Engineer: The target is a streptococcal DUF2969 family protein: MTKQEALEIIKNENLKVNWFNSHPVEENEMVIEQKEEFYNVYGTDERAAILGIVETFNSLSEALENLIYRARL

The starting binder is an antibody Fv: VH: EVQLVESGGGLVQPGGSLRLSCAASGFDLRYQQMHWVRQAPGKGLEWVASIDVYYKYPSYADSVKGRFTISADTSKNTAYLQMNSLRAEDTAVYYCARREVITDSSGYYVSIFDYWGQGTLVTVSS VL: DIQMTQSPSSLSASVGDRVTITCRASQSIVILLAWYQQKPGKAPKLLIYSTSTLQSGVPSRFSGSRSGTDFTLTISSLQPEDFATYYCQQQFSGSKFTFGQGTKVEIK

Modelled complex:
């Protein structure tokens, strides 16, 4: 999955995503961020705390697939 | 106190099926990721499967994909590994482990396997 | 998936020896590598994570280092309780946390 494909899905399905720190972390969203050469994906609860587990990827494509999967839930 | 207890191992013929259980206590399985790691006699560790229990997201090693199914029952605080179409090379001690994510001093999120069960032996033999 | 190639497969050493074990990743994992110790009949025990950070309760004679995709576990002065098998593990979710094949440290 490319960035363009992911952005189109996020827009068309109105998914609540914090795209690479485009805003401070908020409640009830999925976050994707980059730290050096790898990517973290996690969700937040109603207090903007991490919900579930942080997934770490060395592939942007895999990170984006995980982000979209979890954002749809 | 965190504990993981595997059960369900035994002797089974090739092509058979077996279901392993990993009973968790001391924490709520709902918000965790549970893993199965196996070790064939005299061999190294091999990661087998994981489940993100909250998001119901499973992952499998290529060697077991299509034959094994990982699941969890939060009402029993238990994870399961359903093993179908068993082969001799599946003979191993099967451990369940809890993945924990910590933040290291440099700000990385890092996965560790901090709690392991005692293991349960699966023998696939004629 | 990321392959972890560990060497040597086994070694013999005496108490007090300096022991080094290496692990090579098939592609970059940055610092995301852990080391585990396993004794016969027991589950693995975490020693080191993030290349060089010691888990609580692990003696300071254990250390880890990195050069590119090559990682090293060092035991500065081997003790009787250190005779065990050691495994490296890459710590990426997307690469399924693959282990090295192990290094057995035996008494000489």
């Amino acid at each position: 999955m490319t960035k363009q494909e992911a952005l189109e899905i996020i827009k068309n399905e109105n998914l609540k995503v914090n795209w690479f720190n485009s805003h401070p972390v908020e409640e009830n969203e999925m976050v994707i961020e980059q730290k050096e050469e790898f990517y973290n994906v996690y969700g937040t609860d109603e207090r903007a705390a991490i919900l579930g587990i942080v997934e770490t990827f060395n592939s942007l494509s895999e990170a984006l697939e995980n982000l979209i999967y979890r954002a749809r839930l | 106190e965190v504990q993981l207890v595997e059960s369900g191992g035994g002797l089974v013929q090739p092509g058979g099926s077996l279901r392993l259980s990993c009973a968790a206590s001391g924490f709520d399985l709902r918000y965790q990721q549970m893993h199965w790691v196996r070790q064939a006699p005299g061999k190294g560790l091999e990661w087998v499967a994981s489940i993100d229990v909250y998001y119901k997201y499973p992952s499998y090693a290529d060697s077991v994909k299509g034959r094994f199914t990982i699941s969890a029952d939060t009402s029993k605080n238990t994870a399961y590994l359903q093993m179908n179409s068993l082969r001799a090379e599946d003979t191993a001690v099967y451990y369940c482990a809890r993945r924990e994510v910590i933040t290291d001093s440099s700000g990385y999120y890092v996965s560790i396997f901090d709690y392991w069960g005692q293991g349960t032996l699966v023998t696939v033999s004629s | 998936d990321i392959q972890m190639t560990q060497s040597p497969s086994s070694l013999s050493a005496s108490v007090g020896d300096r022991v080094t074990i290496t692990c090579r990743a098939s592609q970059s994992i940055v610092i995301l590598l852990a080391w585990y110790q396993q004794k016969p009949g027991k589950a693995p025990k975490l020693l080191i994570y993030s290349t060089s950070t010691l888990q609580s309760g692990v003696p300071s004679r254990f250390s880890g280092s990195r050069s590119g995709t090559d990682f090293t576990l060092t035991i500065s002065s081997l003790q009787p309780e250190d005779f065990a098998t050691y495994y490296c593990q890459q710590q990426f979710s997307g690469s399924k946390f693959t282990f090295g094949q192990g290094t057995k440290v035996e008494i000489k």

Where does it sit?

Analyst: Mainly along the target's loop and strand from I50 to N58, with E55 in the middle. Target K35 to F38 form one flank, and Y69, R70 and L73, at the end of a helix, form another. Numbering runs sequentially along each chain, and binder residues are marked heavy or light. Every structure and effect here is predicted, with no binding measurements behind it. Each variant is compared with the template, the best design up to that point.

Engineer: What does heavy S106F do?

Analyst: It is predicted to be deleterious. This CDR-H3 serine only grazes target K35. With phenylalanine the complex has no reliable pose, so the bulky ring may fit poorly, but the cause is uncertain.

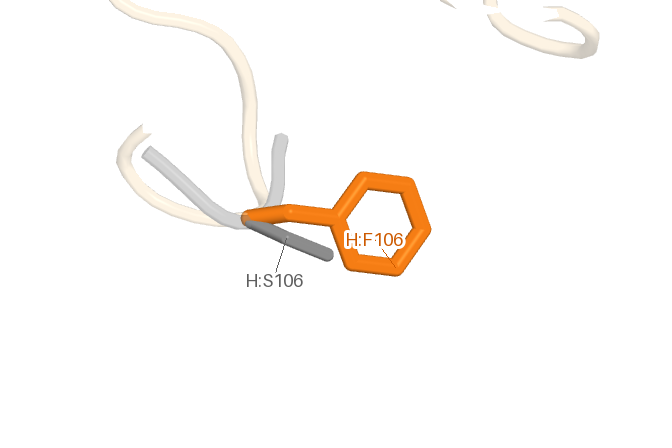
Heavy S106F, with no target residue near enough to draw; close-ups show old side chains in gray, new ones in orange and target residues in blue. Here and below, any dashes link polar atoms that lie close in one sampled model; the description keeps to bonds found in a majority of the models.

Engineer: And heavy D52N/Y108R?

Analyst: The pair is predicted to be very harmful. Heavy D52, in CDR-H2, lies near the like charge of target E55. Heavy Y108, in CDR-H3, rests against target K35, E36 and F38 and hydrogen-bonds to E36. Losing that ring could be costly, but the variant cannot be placed with confidence, and neither mutation is isolated.

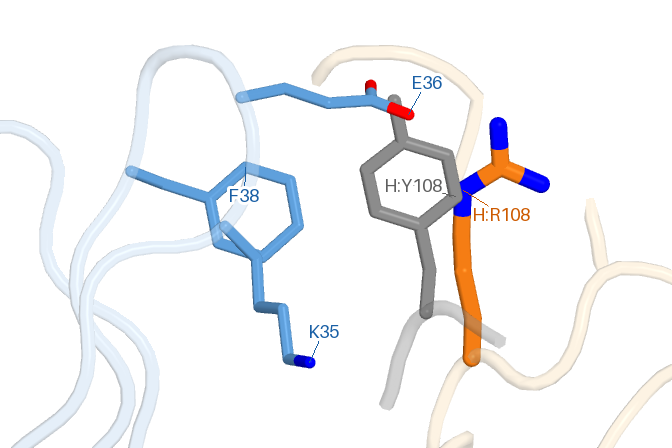
Heavy Y108R beside target K35, E36 and F38.

Engineer: How about heavy Y109L, also in CDR-H3?

Analyst: It is predicted to be neutral, and the template stays. Leucine keeps the tyrosine's contacts with target I50 and V54 and trades N40 for Y42. The pose shifts: heavy Y31 reaches target D45 and E46, while heavy Q33 loses its hydrogen bond to target E55. Gains and losses may cancel.

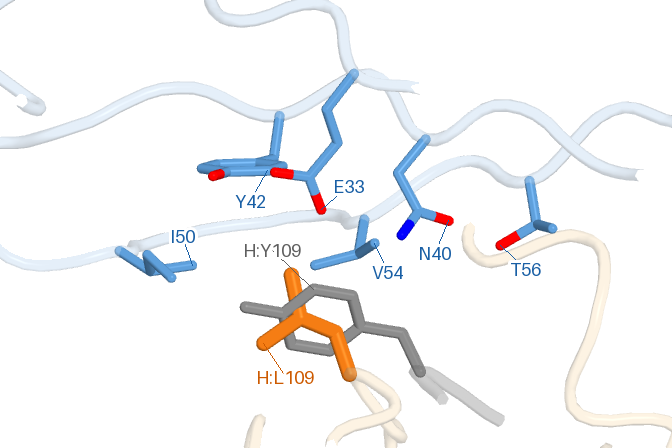
Heavy Y109L among target E33, N40, Y42, I50, V54 and T56.

Engineer: What comes of heavy Y31L?

Analyst: This mutation is predicted to be beneficial, and it enters the template. Both side chains at this CDR-H1 position lean on target L51, and heavy Y54 now also reaches target L73. A smaller aliphatic group plausibly settles better against that hydrophobic loop residue.

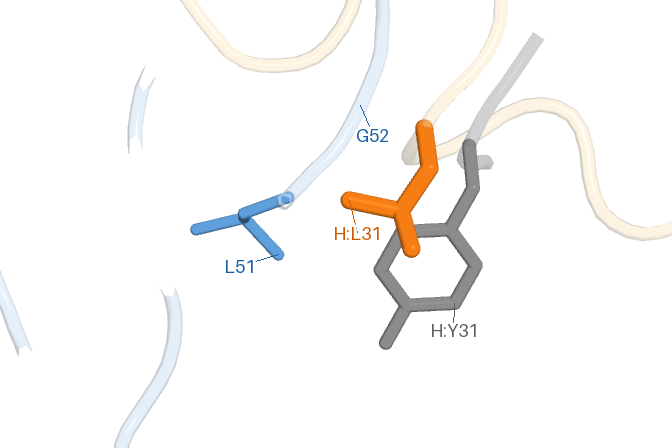
Heavy Y31L next to target L51 and G52.

Engineer: What about heavy Q32N with light F92Y?

Analyst: Together they are predicted to be strongly deleterious. Heavy Q32 brushes target I53, whereas asparagine has no lasting contact. In CDR-L3, light F92 lies against target F38, T56, F57 and N58; tyrosine gives up T56 and adds a hydrogen bond to N58. Heavy L31 also leaves target L51, and heavy Y54 leaves L73. This variant alone cannot divide the blame.

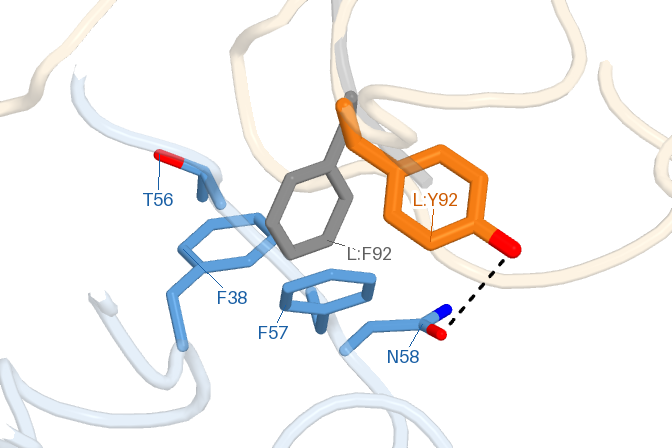
Light F92Y with target F38, T56, F57 and N58.

Engineer: And heavy F113R with light V30I?

Analyst: That combination is predicted to be very harmful. Neither side chain at heavy 113 holds a contact with the target. Light V30, in CDR-L1, touches target E37 and F38, while isoleucine keeps only F38. The pose moves, and heavy Q33 hydrogen-bonds to the target's G52 backbone instead of E55. A charge at the base of CDR-H3 might disturb the antibody's own packing.

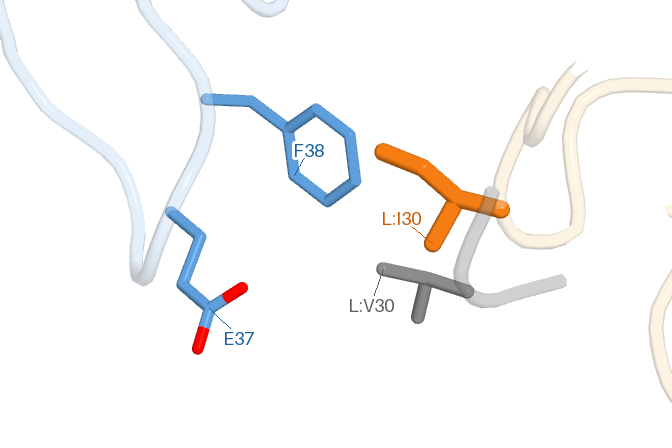
Light V30I near target E37 and F38.

Engineer: How does light S28H/S93H fare?

Analyst: It is predicted to be deleterious. Histidine at light 28 preserves the serine's hydrogen bond to target E37. Light S93 only skims target T56 in this template, and histidine skims E55 and T56. Light V30 loses target E37, while heavy D52 gains a salt bridge to target R70. These changes give no clear explanation.

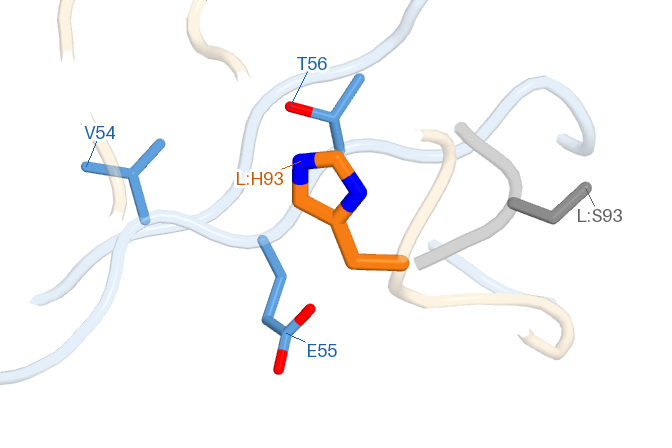
Light S93H by target V54, E55 and T56, with the old binder laid onto the new pose.

Engineer: What does light V30I do alone?

Analyst: Alone it is predicted to be harmless, with no gain to carry forward. Isoleucine meets target E37 and F38 just as valine does, so the extra carbon seems to fit. That points to heavy F113R as the likely problem in their pairing.

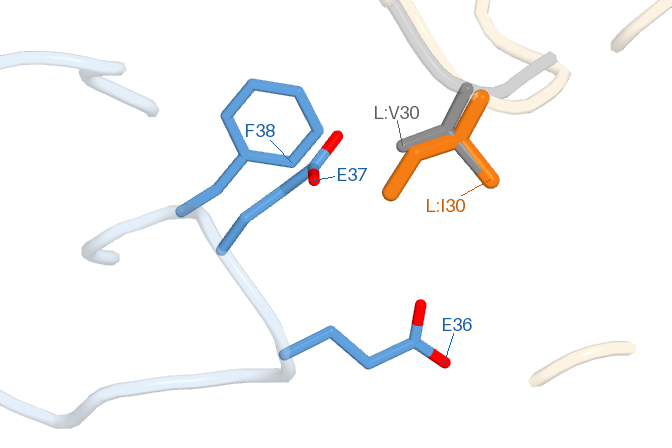
Light V30I alongside target E36, E37 and F38.

Engineer: And heavy Q32N alone?

Analyst: It is predicted to be harmful. The faint contact with target I53 disappears, and again heavy L31 and Y54 come away from target L51 and L73. Glutamine may help position its neighbors in a way the shorter amide cannot. The earlier pair fares worse still, suggesting that light F92Y adds a cost in that setting.

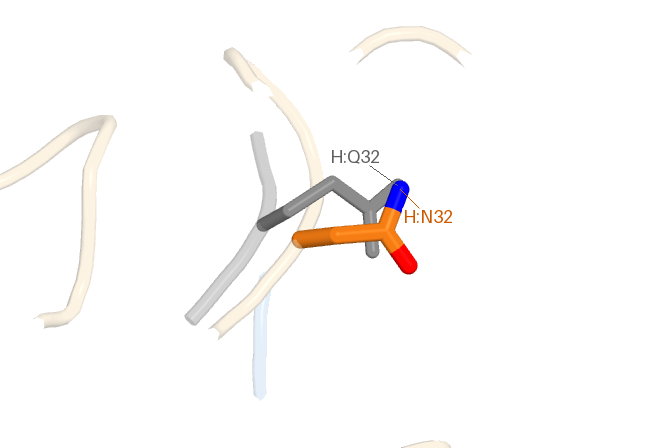
Heavy Q32N, with no target residue close enough to show.

Engineer: What happens with heavy R99E and light V30I?

Analyst: The variant is predicted to be deleterious. Heavy R99, in CDR-H3, lies against target I53, hydrogen-bonds to the V54 backbone and forms a salt bridge with E55. Glutamate retains just a trace of the I53 contact. The pose shifts, and light I30 holds target F38 but not E37. Since light V30I is neutral alone, the likely cause is a negative charge replacing a partner of target E55.

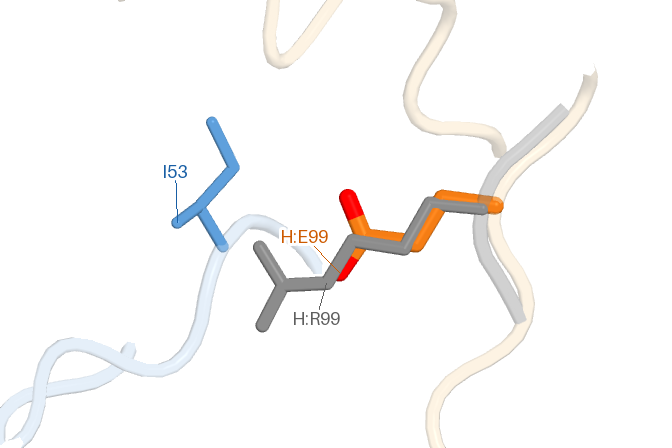
Heavy R99E and target I53, with the old binder laid onto the new pose.

Engineer: What about heavy Y55M with light S28T?

Analyst: A strongly harmful effect is predicted. Heavy Y55, in CDR-H2, covers target M30, R70 and L73, and methionine keeps only R70 and L73. Threonine at light 28 loses the hydrogen bond to target E37, only brushing E37 and N58. Heavy K56 also loses a backbone hydrogen bond to target Y69. Both flanks loosen, so either mutation could be responsible.

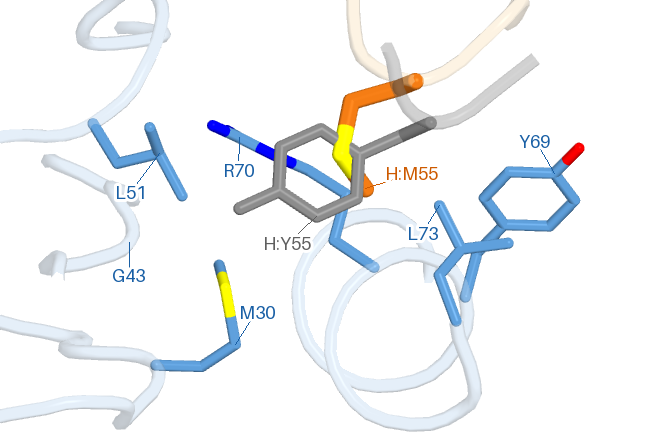
Heavy Y55M among target M30, G43, L51, Y69, R70 and L73.

Engineer: And heavy Y57F, in the same loop?

Analyst: It is predicted to be neutral and is not kept. Tyrosine contacts target N66 and Y69, and phenylalanine only Y69, so the hydroxyl appears dispensable. Heavy Y54 loses target L73 here too, which suggests that this contact does not decide outcomes by itself.

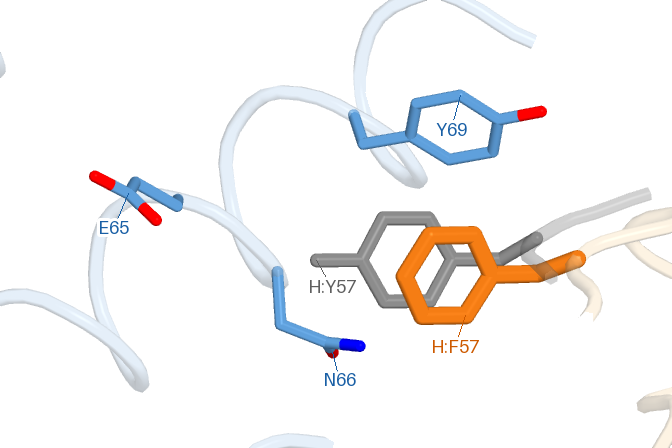
Heavy Y57F beside target E65, N66 and Y69.

Engineer: How does light Q91K/F92Y do?

Analyst: It is predicted to be helpful, and both mutations join the template. Light Q91 has no stable target contact, but lysine forms a salt bridge with target E55 and hydrogen-bonds to the T56 backbone. Light Y92 keeps only target N58 of the phenylalanine's partners, and heavy D52 no longer sits close to target E55. A better charge environment for E55 is a plausible explanation, though the lysine is not tested alone.

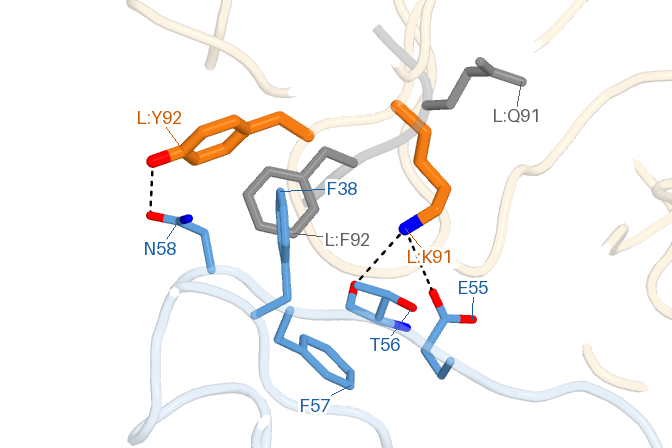
Light Q91K/F92Y with target F38, E55, T56, F57 and N58.

Engineer: What about heavy L31K with light S95G?

Analyst: This pair is predicted to be highly deleterious. Heavy L31 sits against target L51 and G52; lysine keeps L51 but brings a positive charge near target R47. Light S95, in CDR-L3, hydrogen-bonds to target E55, which glycine has no side chain to do. Repulsion and the lost bond may both contribute, and a new salt bridge from heavy D52 to target R70 does not compensate.

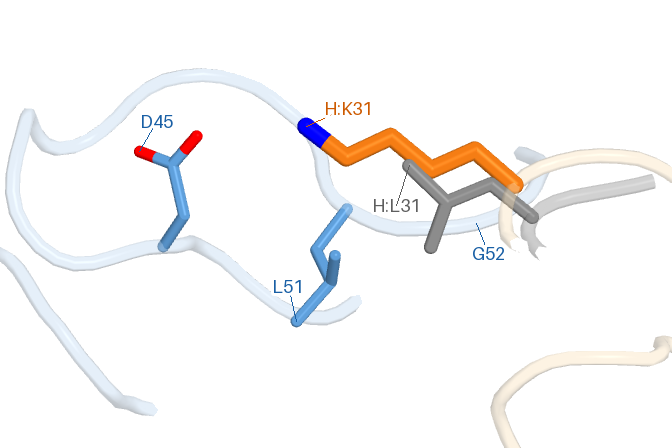
Heavy L31K near target D45, L51 and G52.

Engineer: And heavy T103S?

Analyst: It is predicted to be harmless, and the template is unchanged. Neither residue at this CDR-H3 position engages the target consistently, so removing a methyl group probably matters little.

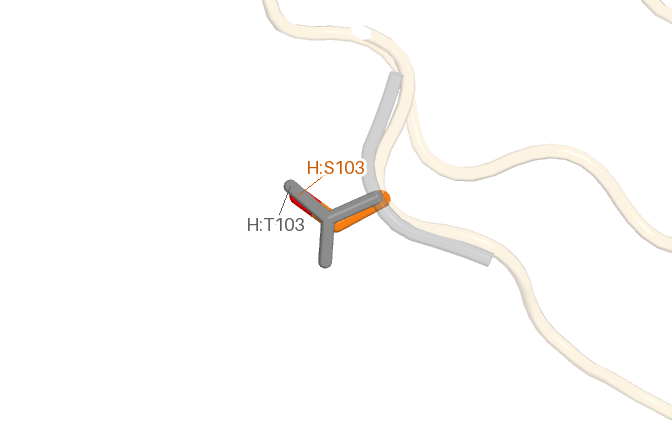
Heavy T103S, with no target residue within drawing range.

Engineer: What does heavy Y57L/E100A do?

Analyst: The pair is predicted to be beneficial and becomes part of the template. Leucine rests on target Y69 as tyrosine does, and neither residue at heavy 100, in CDR-H3, has a lasting target contact. Heavy Y55 loses target M30. The contacts do not explain the gain. Removing a negative charge near an acidic site could help, but neither mutation can take the credit alone.

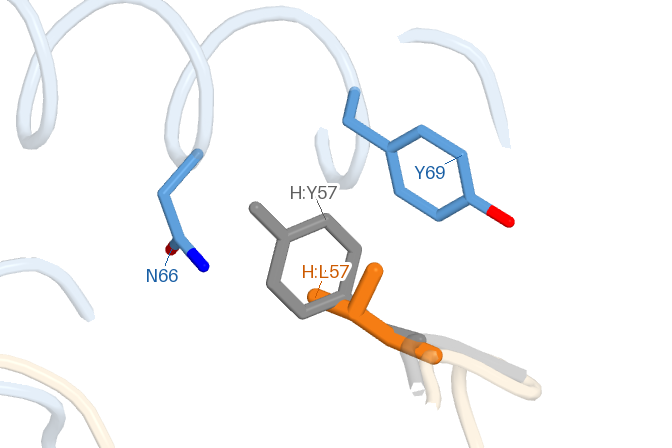
Heavy Y57L next to target N66 and Y69.

Engineer: How about heavy Y55I?

Analyst: A neutral effect is predicted, so tyrosine stays. Isoleucine retains target R70 and L73 and adds both packing and a backbone hydrogen bond with Y69. An aromatic ring seems unnecessary here in this template, and the added contacts bring no clear advantage.

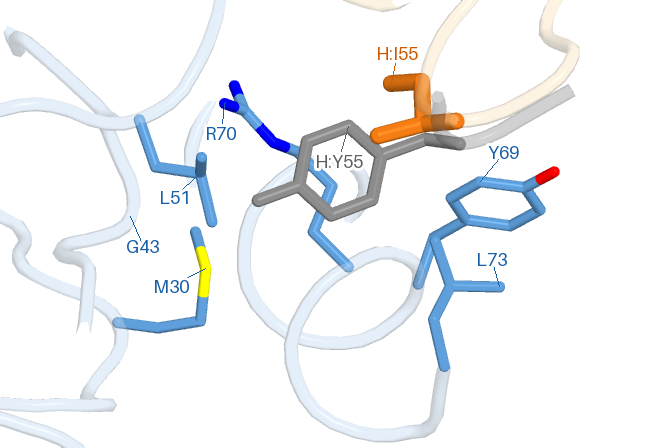
Heavy Y55I among target M30, G43, L51, Y69, R70 and L73.

Engineer: And heavy Y54R?

Analyst: It is predicted to be neutral and is not adopted. Arginine lies against target L51 as tyrosine does, presumably through its aliphatic stem. Elsewhere, heavy R99 and light K91 gain hydrogen bonds to the target backbone, while light I31 replaces light V30 and L32 against target F38, and light Y92 loses its bond to target E37.

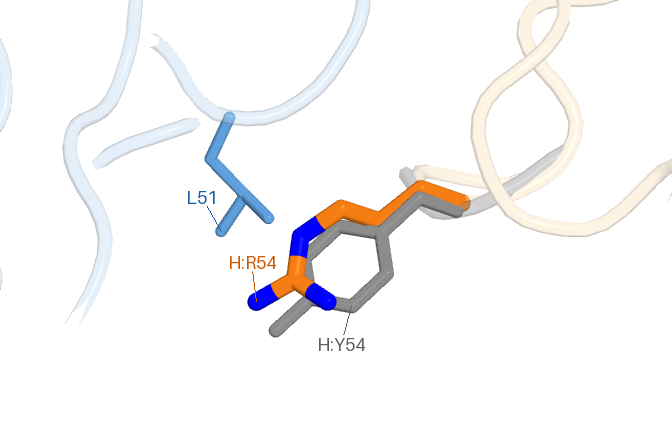
Heavy Y54R against target L51.

Engineer: Which design is best overall?

Analyst: The one carrying heavy Y31L/Y57L/E100A and light Q91K/F92Y. It is predicted to be far better than the start, with a confidently modelled interface: VH: EVQLVESGGGLVQPGGSLRLSCAASGFDLRLQQMHWVRQAPGKGLEWVASIDVYYKLPSYADSVKGRFTISADTSKNTAYLQMNSLRAEDTAVYYCARRAVITDSSGYYVSIFDYWGQGTLVTVSS VL: DIQMTQSPSSLSASVGDRVTITCRASQSIVILLAWYQQKPGKAPKLLIYSTSTLQSGVPSRFSGSRSGTDFTLTISSLQPEDFATYYCQQKYSGSKFTFGQGTKVEIK

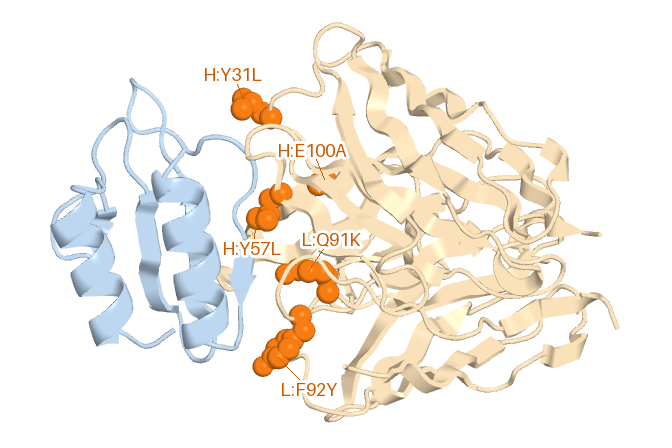
The final complex, with the target in pale blue, the binder in pale orange and side chains that differ from the start as orange spheres.

Engineer: So what does this target want from a binder?

Analyst: The predictions favor positive charge around target E55, supplied by heavy R99 and light K91. Beside it, light S93 and G94 hydrogen-bond to target N58 and T56.

They also favor nonpolar surface around that center. Target L51 takes leucine at heavy 31 and either tyrosine or arginine at heavy 54. Heavy Q33 and V101 cover target I53, and tyrosine or leucine at heavy 109 covers V54. On the helical flank, heavy 57 meets target Y69 with a ring or a leucine, and heavy 55 meets R70 and L73 with tyrosine or isoleucine. On the other flank, heavy Y108 and light V30, L32 and Y92 surround target F38, with the tyrosines hydrogen-bonding to E36 and E37.

The predictions argue against phenylalanine at heavy 106, asparagine at heavy 32 and probably glutamate at heavy 99 or arginine at heavy 113. Lysine at heavy 31, arginine at heavy 108 and glycine at light 95 are suspect too, though each appears only alongside another mutation.